Substitutions in a nanobody directed at chorismate mutase

A threonine on a surface helix lay at the centre of the site where a nanobody was modelled against its target, chorismate mutase from Clostridiaceae. Glutamates ran along the same helix, and phenylalanines and aliphatic side chains formed a nonpolar patch beside it. All structures and binding effects described here were computed, and none was measured.

Target sequence: MYSIRGAITVERDTKEEVFTATTELFEKIVEENNLNIKDVFTIIFTATKDIKSAYPAEALRNIGLKHISYMCMQEMDVENSLNKCIRILVLVNGDKRQSEVKNVYLREAINLRPELNEGI

Starting nanobody sequence: QVQLVESGGGLVQAGGSLRLSCAASGSIDNIIEMGWYRQAPGKERELVAAINVVGRTNYADSVKGRFTISRDNAKNTVYLQMNSLKPEDTAVYYCNFKLFVVRDNRLGKASYWGKGTPVTVSS

Residues were numbered sequentially along each chain, without an antibody numbering scheme. In the starting complex, the binder's CDR1 and CDR3 loops met at the central threonine, target Thr23, while CDR2 and the adjoining framework faced target Glu11, Glu16 and Glu17. Each design was made from the running best and compared with it.

L107V, in CDR3, ranked higher than the starting nanobody and became the running best. Leucine had rested against target Thr23, Phe26 and Glu27, whereas valine touched only Phe26 and Glu27, and binder Arg106 stopped packing against target Asn34. The shorter side chain may have fitted more easily, but these losses did not by themselves explain the gain.

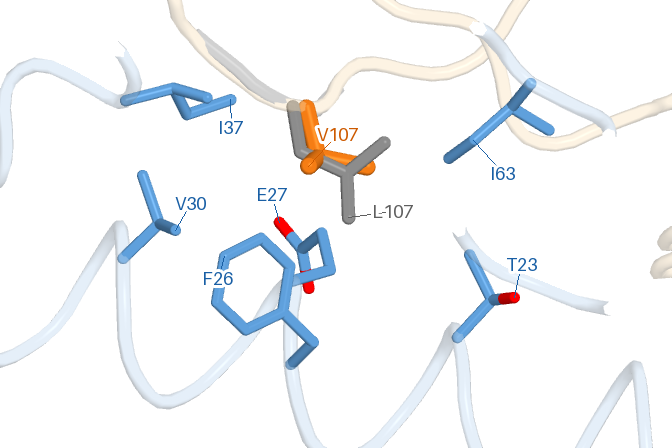
L107V near target Thr23, Phe26 and Glu27, with the old side chain gray, the new one orange and target residues blue. These views use one predicted model apiece and draw its polar contacts as dashes; only those that persist from model to model count as bonds in the text.

F100Y, also in CDR3, was predicted to be tolerated, with no real change in rank. Tyrosine lay against target Thr23, Glu24 and Glu27 just as phenylalanine had, and its added hydroxyl found no hydrogen-bond partner on the target. Binder Phe100 was retained.

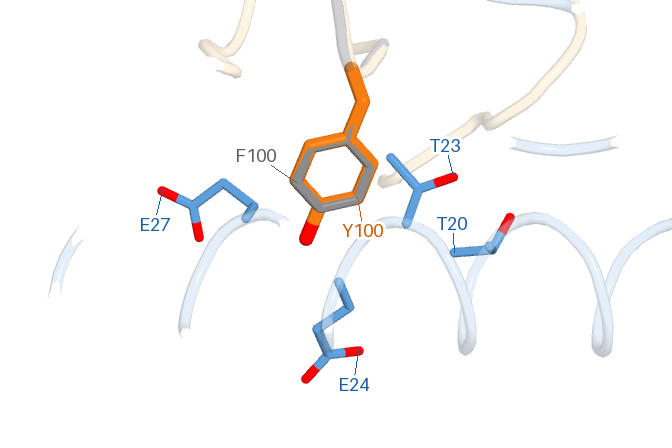
F100Y beside target Thr23, Glu24 and Glu27.

F100Q ranked far lower and was discarded. The nanobody could not be placed reliably on the target, so no new contacts could be assigned. A flexible polar amide was presumably a poor replacement for the flat ring that had covered target Thr23, Glu24 and Glu27.

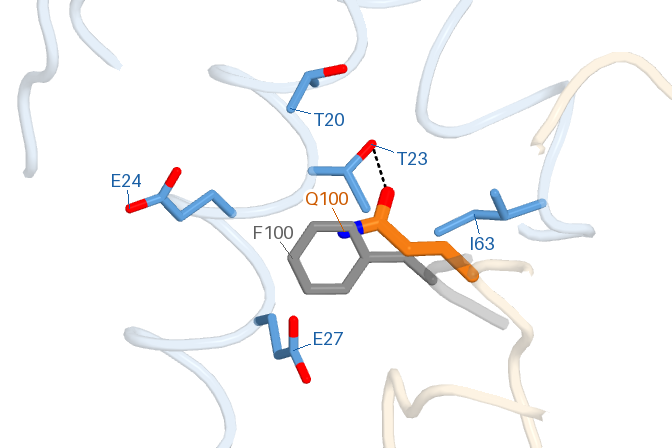
F100Q with target Thr20, Thr23, Glu24 and Glu27.

F100M made the nanobody much less likely to bind, by the model. Its position on the target was again uncertain. Because methionine is nonpolar, the result suggested that hydrophobicity alone was insufficient and that the shape and rigidity of the ring mattered. The running best kept Phe100.

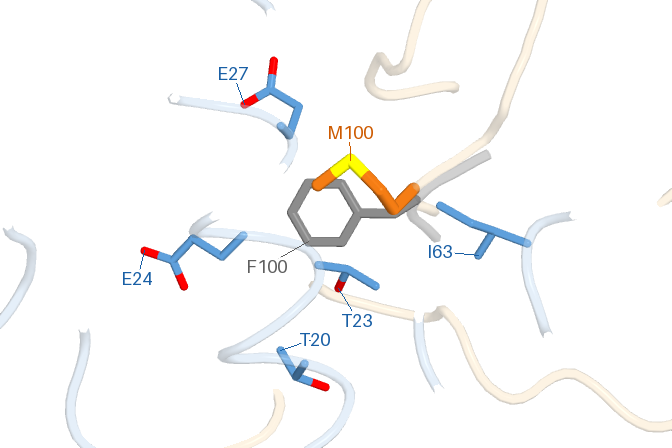
F100M near target Thr23, Glu24 and Glu27.

N30V, in CDR1, was predicted to stabilize the complex and was carried forward. Asparagine had hydrogen-bonded to target Thr23 and the backbone of Ala59 while touching Thr23 and Ile63. Valine gave up those bonds and settled among target Phe19, Thr20, Ala59 and Ile63. This largely nonpolar recess probably suited a hydrocarbon better than an amide, which is costly to remove from water.

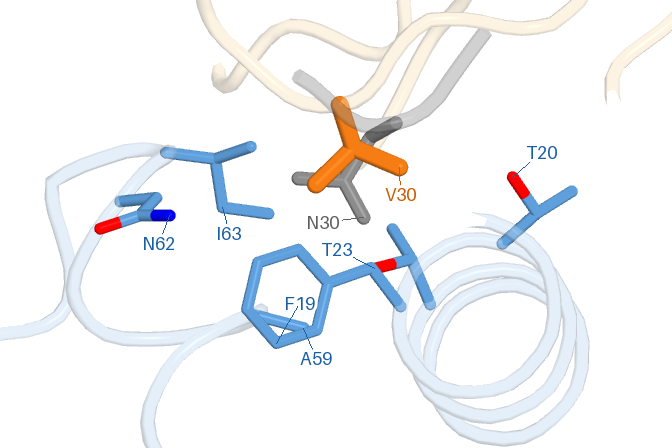
N30V among target Phe19, Thr20, Thr23, Ala59 and Ile63.

I31E/F100K/N105L, spanning CDR1 and CDR3, was predicted to be severely damaging and was dropped. Binder Ile31 and Asn105 had made backbone hydrogen bonds to target Thr20 and Ile37, respectively, and binder Phe100 had covered the central helix. The variant yielded no dependable arrangement. Loss of the ring was a plausible cause, given the earlier designs, although the individual effects were not separated.

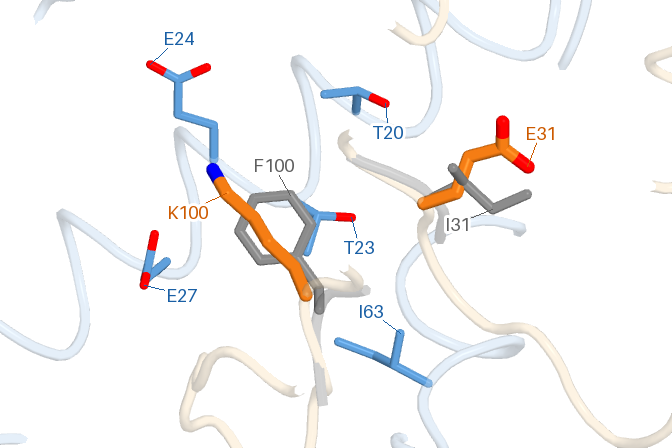
F100K and I31E laid onto the earlier design's pose, near target Thr20, Thr23, Glu24 and Glu27.

R56Y, in CDR2, ranked about level with the running best, which kept Arg56. A salt bridge to target Glu11 gave way to a hydrogen bond with the same residue. That loop glutamate apparently accepted a neutral donor about as well as a charged partner.

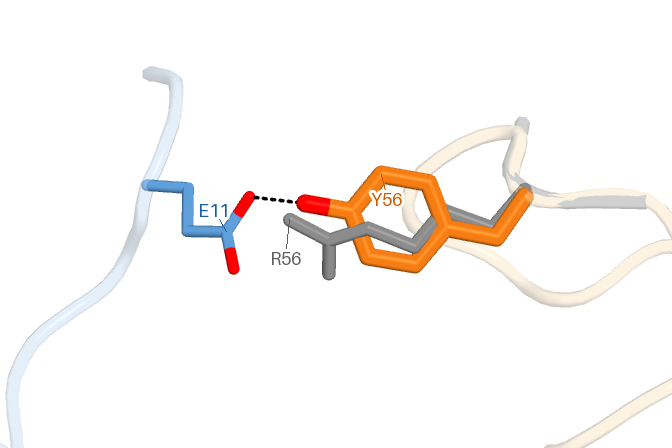
R56Y facing target Glu11.

K109R, in CDR3, was predicted to be advantageous and joined the running best. Lysine had already formed a salt bridge with target Glu27. Arginine preserved it and also lay against the glutamate, so the benefit may have come from the broader surface of the guanidinium group, the charge being unchanged.

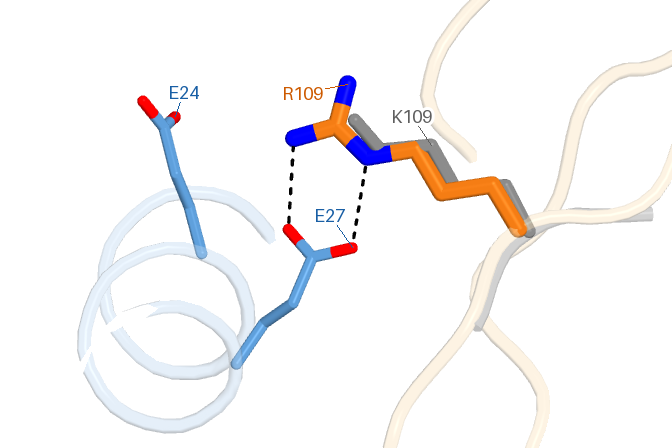
K109R beside target Glu24 and Glu27.

V107I left the nanobody about as likely to bind, by the model. Both side chains touched target Phe26 and Glu27, but isoleucine reached Ile37 in place of Ile63, which valine contacted in the running best. Binder Arg106 also lost its packing against target Asn34, a contact that came and went between designs. The extra carbon seemed merely to exchange one nonpolar neighbour for another, and binder Val107 stayed.

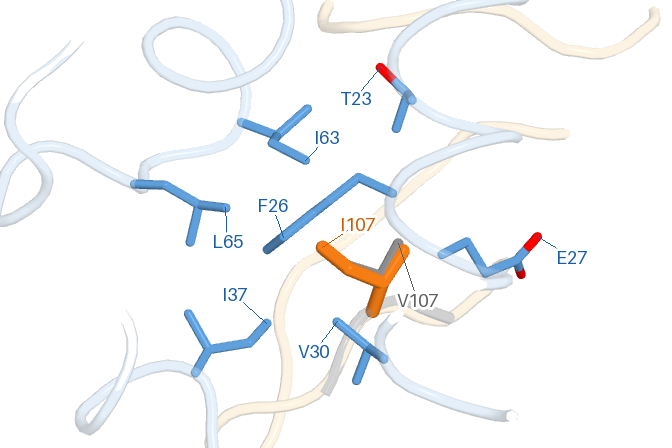
V107I among target Phe26, Glu27, Ile37 and Ile63.

V54S, in CDR2, ranked higher and was adopted. Valine had leaned on target Glu17, with a backbone hydrogen bond to target Arg12. Serine lost that bond but remained against Glu17 and hydrogen-bonded to it. Elsewhere, binder Asp29 came into contact with target Asn62, while binder Arg106 ceased to pack against target Asn34. A small hydroxyl plausibly suited this acidic edge, though the distant shifts may have contributed.

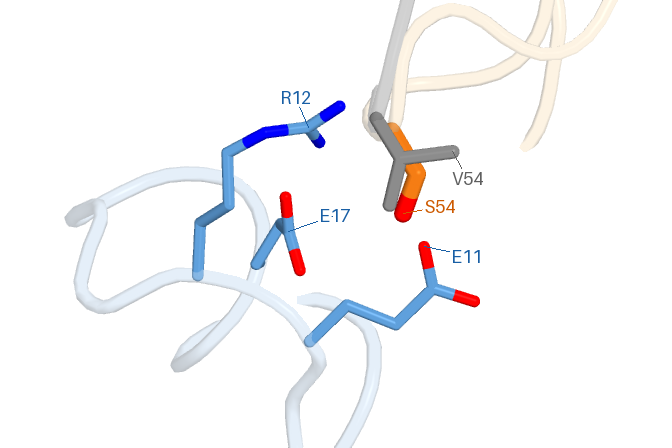
V54S near target Glu11, Arg12 and Glu17.

N105V, in CDR3, was predicted to be tolerated without benefit, and binder Asn105 was kept. Valine preserved the contact with target Asn36 and the main-chain hydrogen bond with Ile37, and it also reached Lys38. Binder Val107 gained contact with target Ile63 as binder Arg106 lost contact with target Val30. The backbone pairing, available to either residue, appeared to matter more than the side chain.

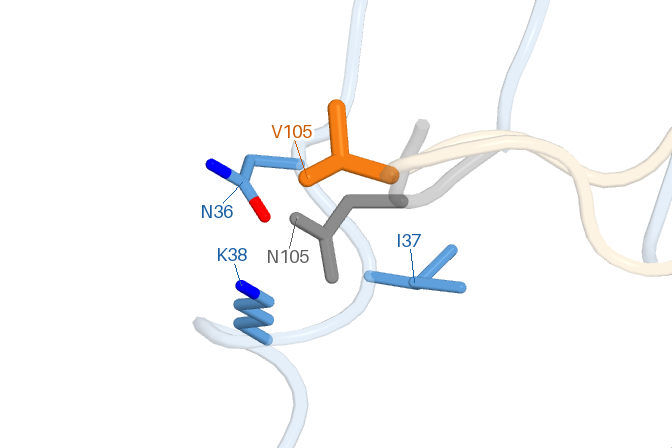
N105V alongside target Asn36, Ile37 and Lys38.

F100W was predicted to destabilize the complex and was not retained. Tryptophan covered target Thr20, Thr23, Glu24 and Glu27, as phenylalanine did by this stage, and added a hydrogen bond to Thr20. However, binder Arg109 lost both its salt bridge and its packing with target Glu27. The larger ring may have crowded out this neighbouring interaction.

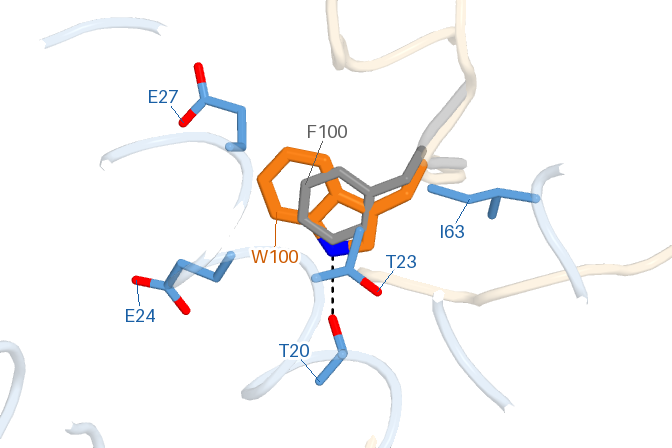
F100W against target Thr20, Thr23, Glu24 and Glu27.

N105G ranked about the same, leaving the running best unchanged. Removing the side chain ended the contact with target Asn36, but the backbone hydrogen bond with target Ile37 persisted. Together with the valine result, this implied that the position acted chiefly through its main chain.

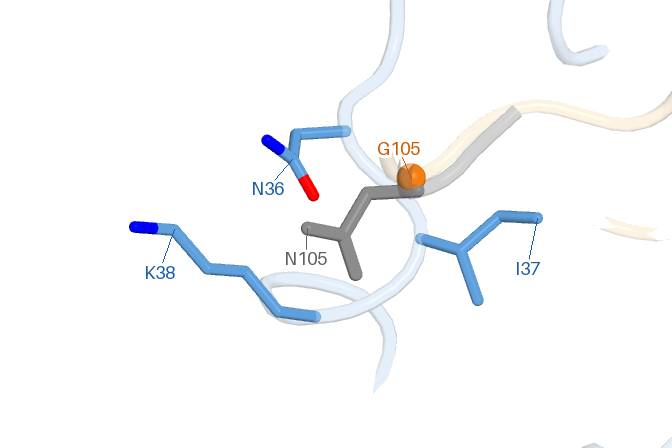
N105G next to target Asn36, Ile37 and Lys38.

F100H was predicted to be strongly damaging and was set aside. Where phenylalanine had spanned target Thr20, Thr23, Glu24 and Glu27, histidine touched only Thr23. An aromatic ring was therefore not sufficient, probably because imidazole was too small and polar to cover this face of the helix.

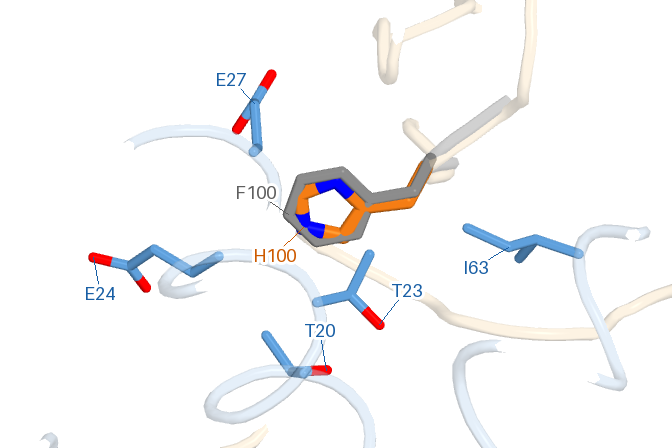
F100H with target Thr20, Thr23, Glu24 and Glu27.

D29G/R106Q/V107N, in CDR1 and CDR3, ranked far lower and was rejected. Binder Asp29 had touched target Asn62, and binder Arg106 had rested on target Val30 while hydrogen-bonding to Asn34 and the Leu35 backbone. Binder Val107 had adjoined target Phe26 and Glu27. No trustworthy placement emerged for the variant. An amide beside Phe26 or the loss of arginine's bonds could have been costly, but neither was tested alone.

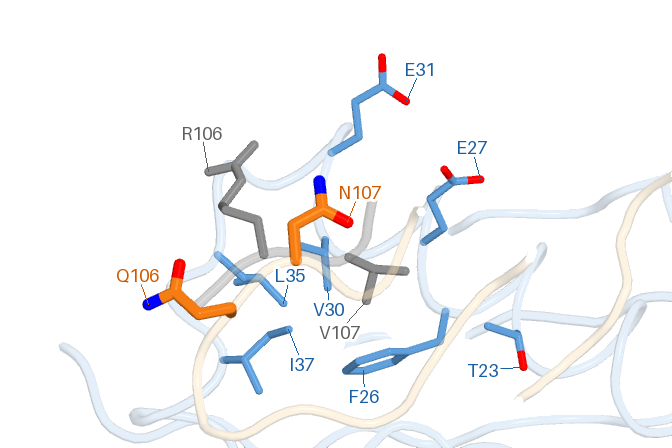
V107N and R106Q laid onto the earlier design's pose, near target Phe26, Glu27, Val30 and Leu35.

D29G/V53S/S54P, in CDR1 and CDR2, was more likely to bind, by the model, and became the running best. Glycine only grazed target Asn62 and Ile63, where aspartate had rested on Asn62. Binder Val53 had contacted target Glu16, Glu17 and Thr20, whereas serine stayed against Thr20 and hydrogen-bonded to it and to the Glu16 backbone. Proline still touched target Glu17 but exchanged the hydrogen bond there for a backbone bond to target Arg12. Binder Ile31 lost its backbone bond to target Thr20. New polar bonds and a stiffer CDR2 might have helped, although no single substitution could be credited.

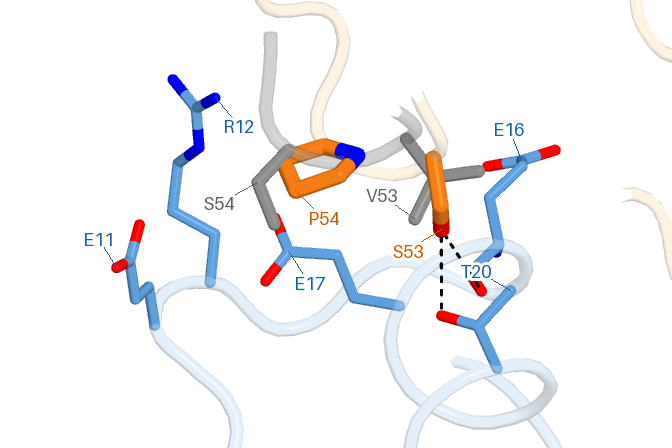
V53S and S54P near target Arg12, Glu16, Glu17 and Thr20.

This last design was the best overall and ranked far higher than the starting nanobody, from which it differed by D29G/N30V/V53S/V54P/L107V/K109R.

Final nanobody sequence: QVQLVESGGGLVQAGGSLRLSCAASGSIGVIIEMGWYRQAPGKERELVAAINSPGRTNYADSVKGRFTISRDNAKNTVYLQMNSLKPEDTAVYYCNFKLFVVRDNRVGRASYWGKGTPVTVSS

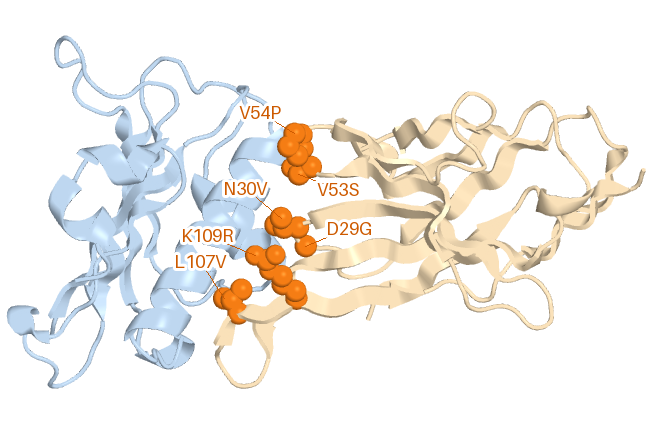
The whole final complex, with the target pale blue, the binder pale orange and side chains that differ from the start as orange spheres.

Overall, the predictions favored a nonpolar centre with polar contacts around it. Binder position 100 called for phenylalanine or tyrosine across the helix bearing target Thr23. Compact aliphatic residues flanked the ring, with valine at binder position 30 near target Phe19 and Ile63, and valine or isoleucine at binder position 107 against target Phe26. Arginine was preferred to lysine at binder position 109, opposite target Glu27. In CDR2, the models favored serine over valine at position 54, and then Ser53 with Pro54 when accompanied by Gly29 in CDR1. Binder position 56 accepted arginine or tyrosine as a partner for target Glu11, and binder position 105 accepted varied residues that kept the backbone bond to target Ile37. The predictions argued most strongly against flexible or small polar side chains at binder position 100, and also against added bulk there, which came at the expense of the neighbouring salt bridge.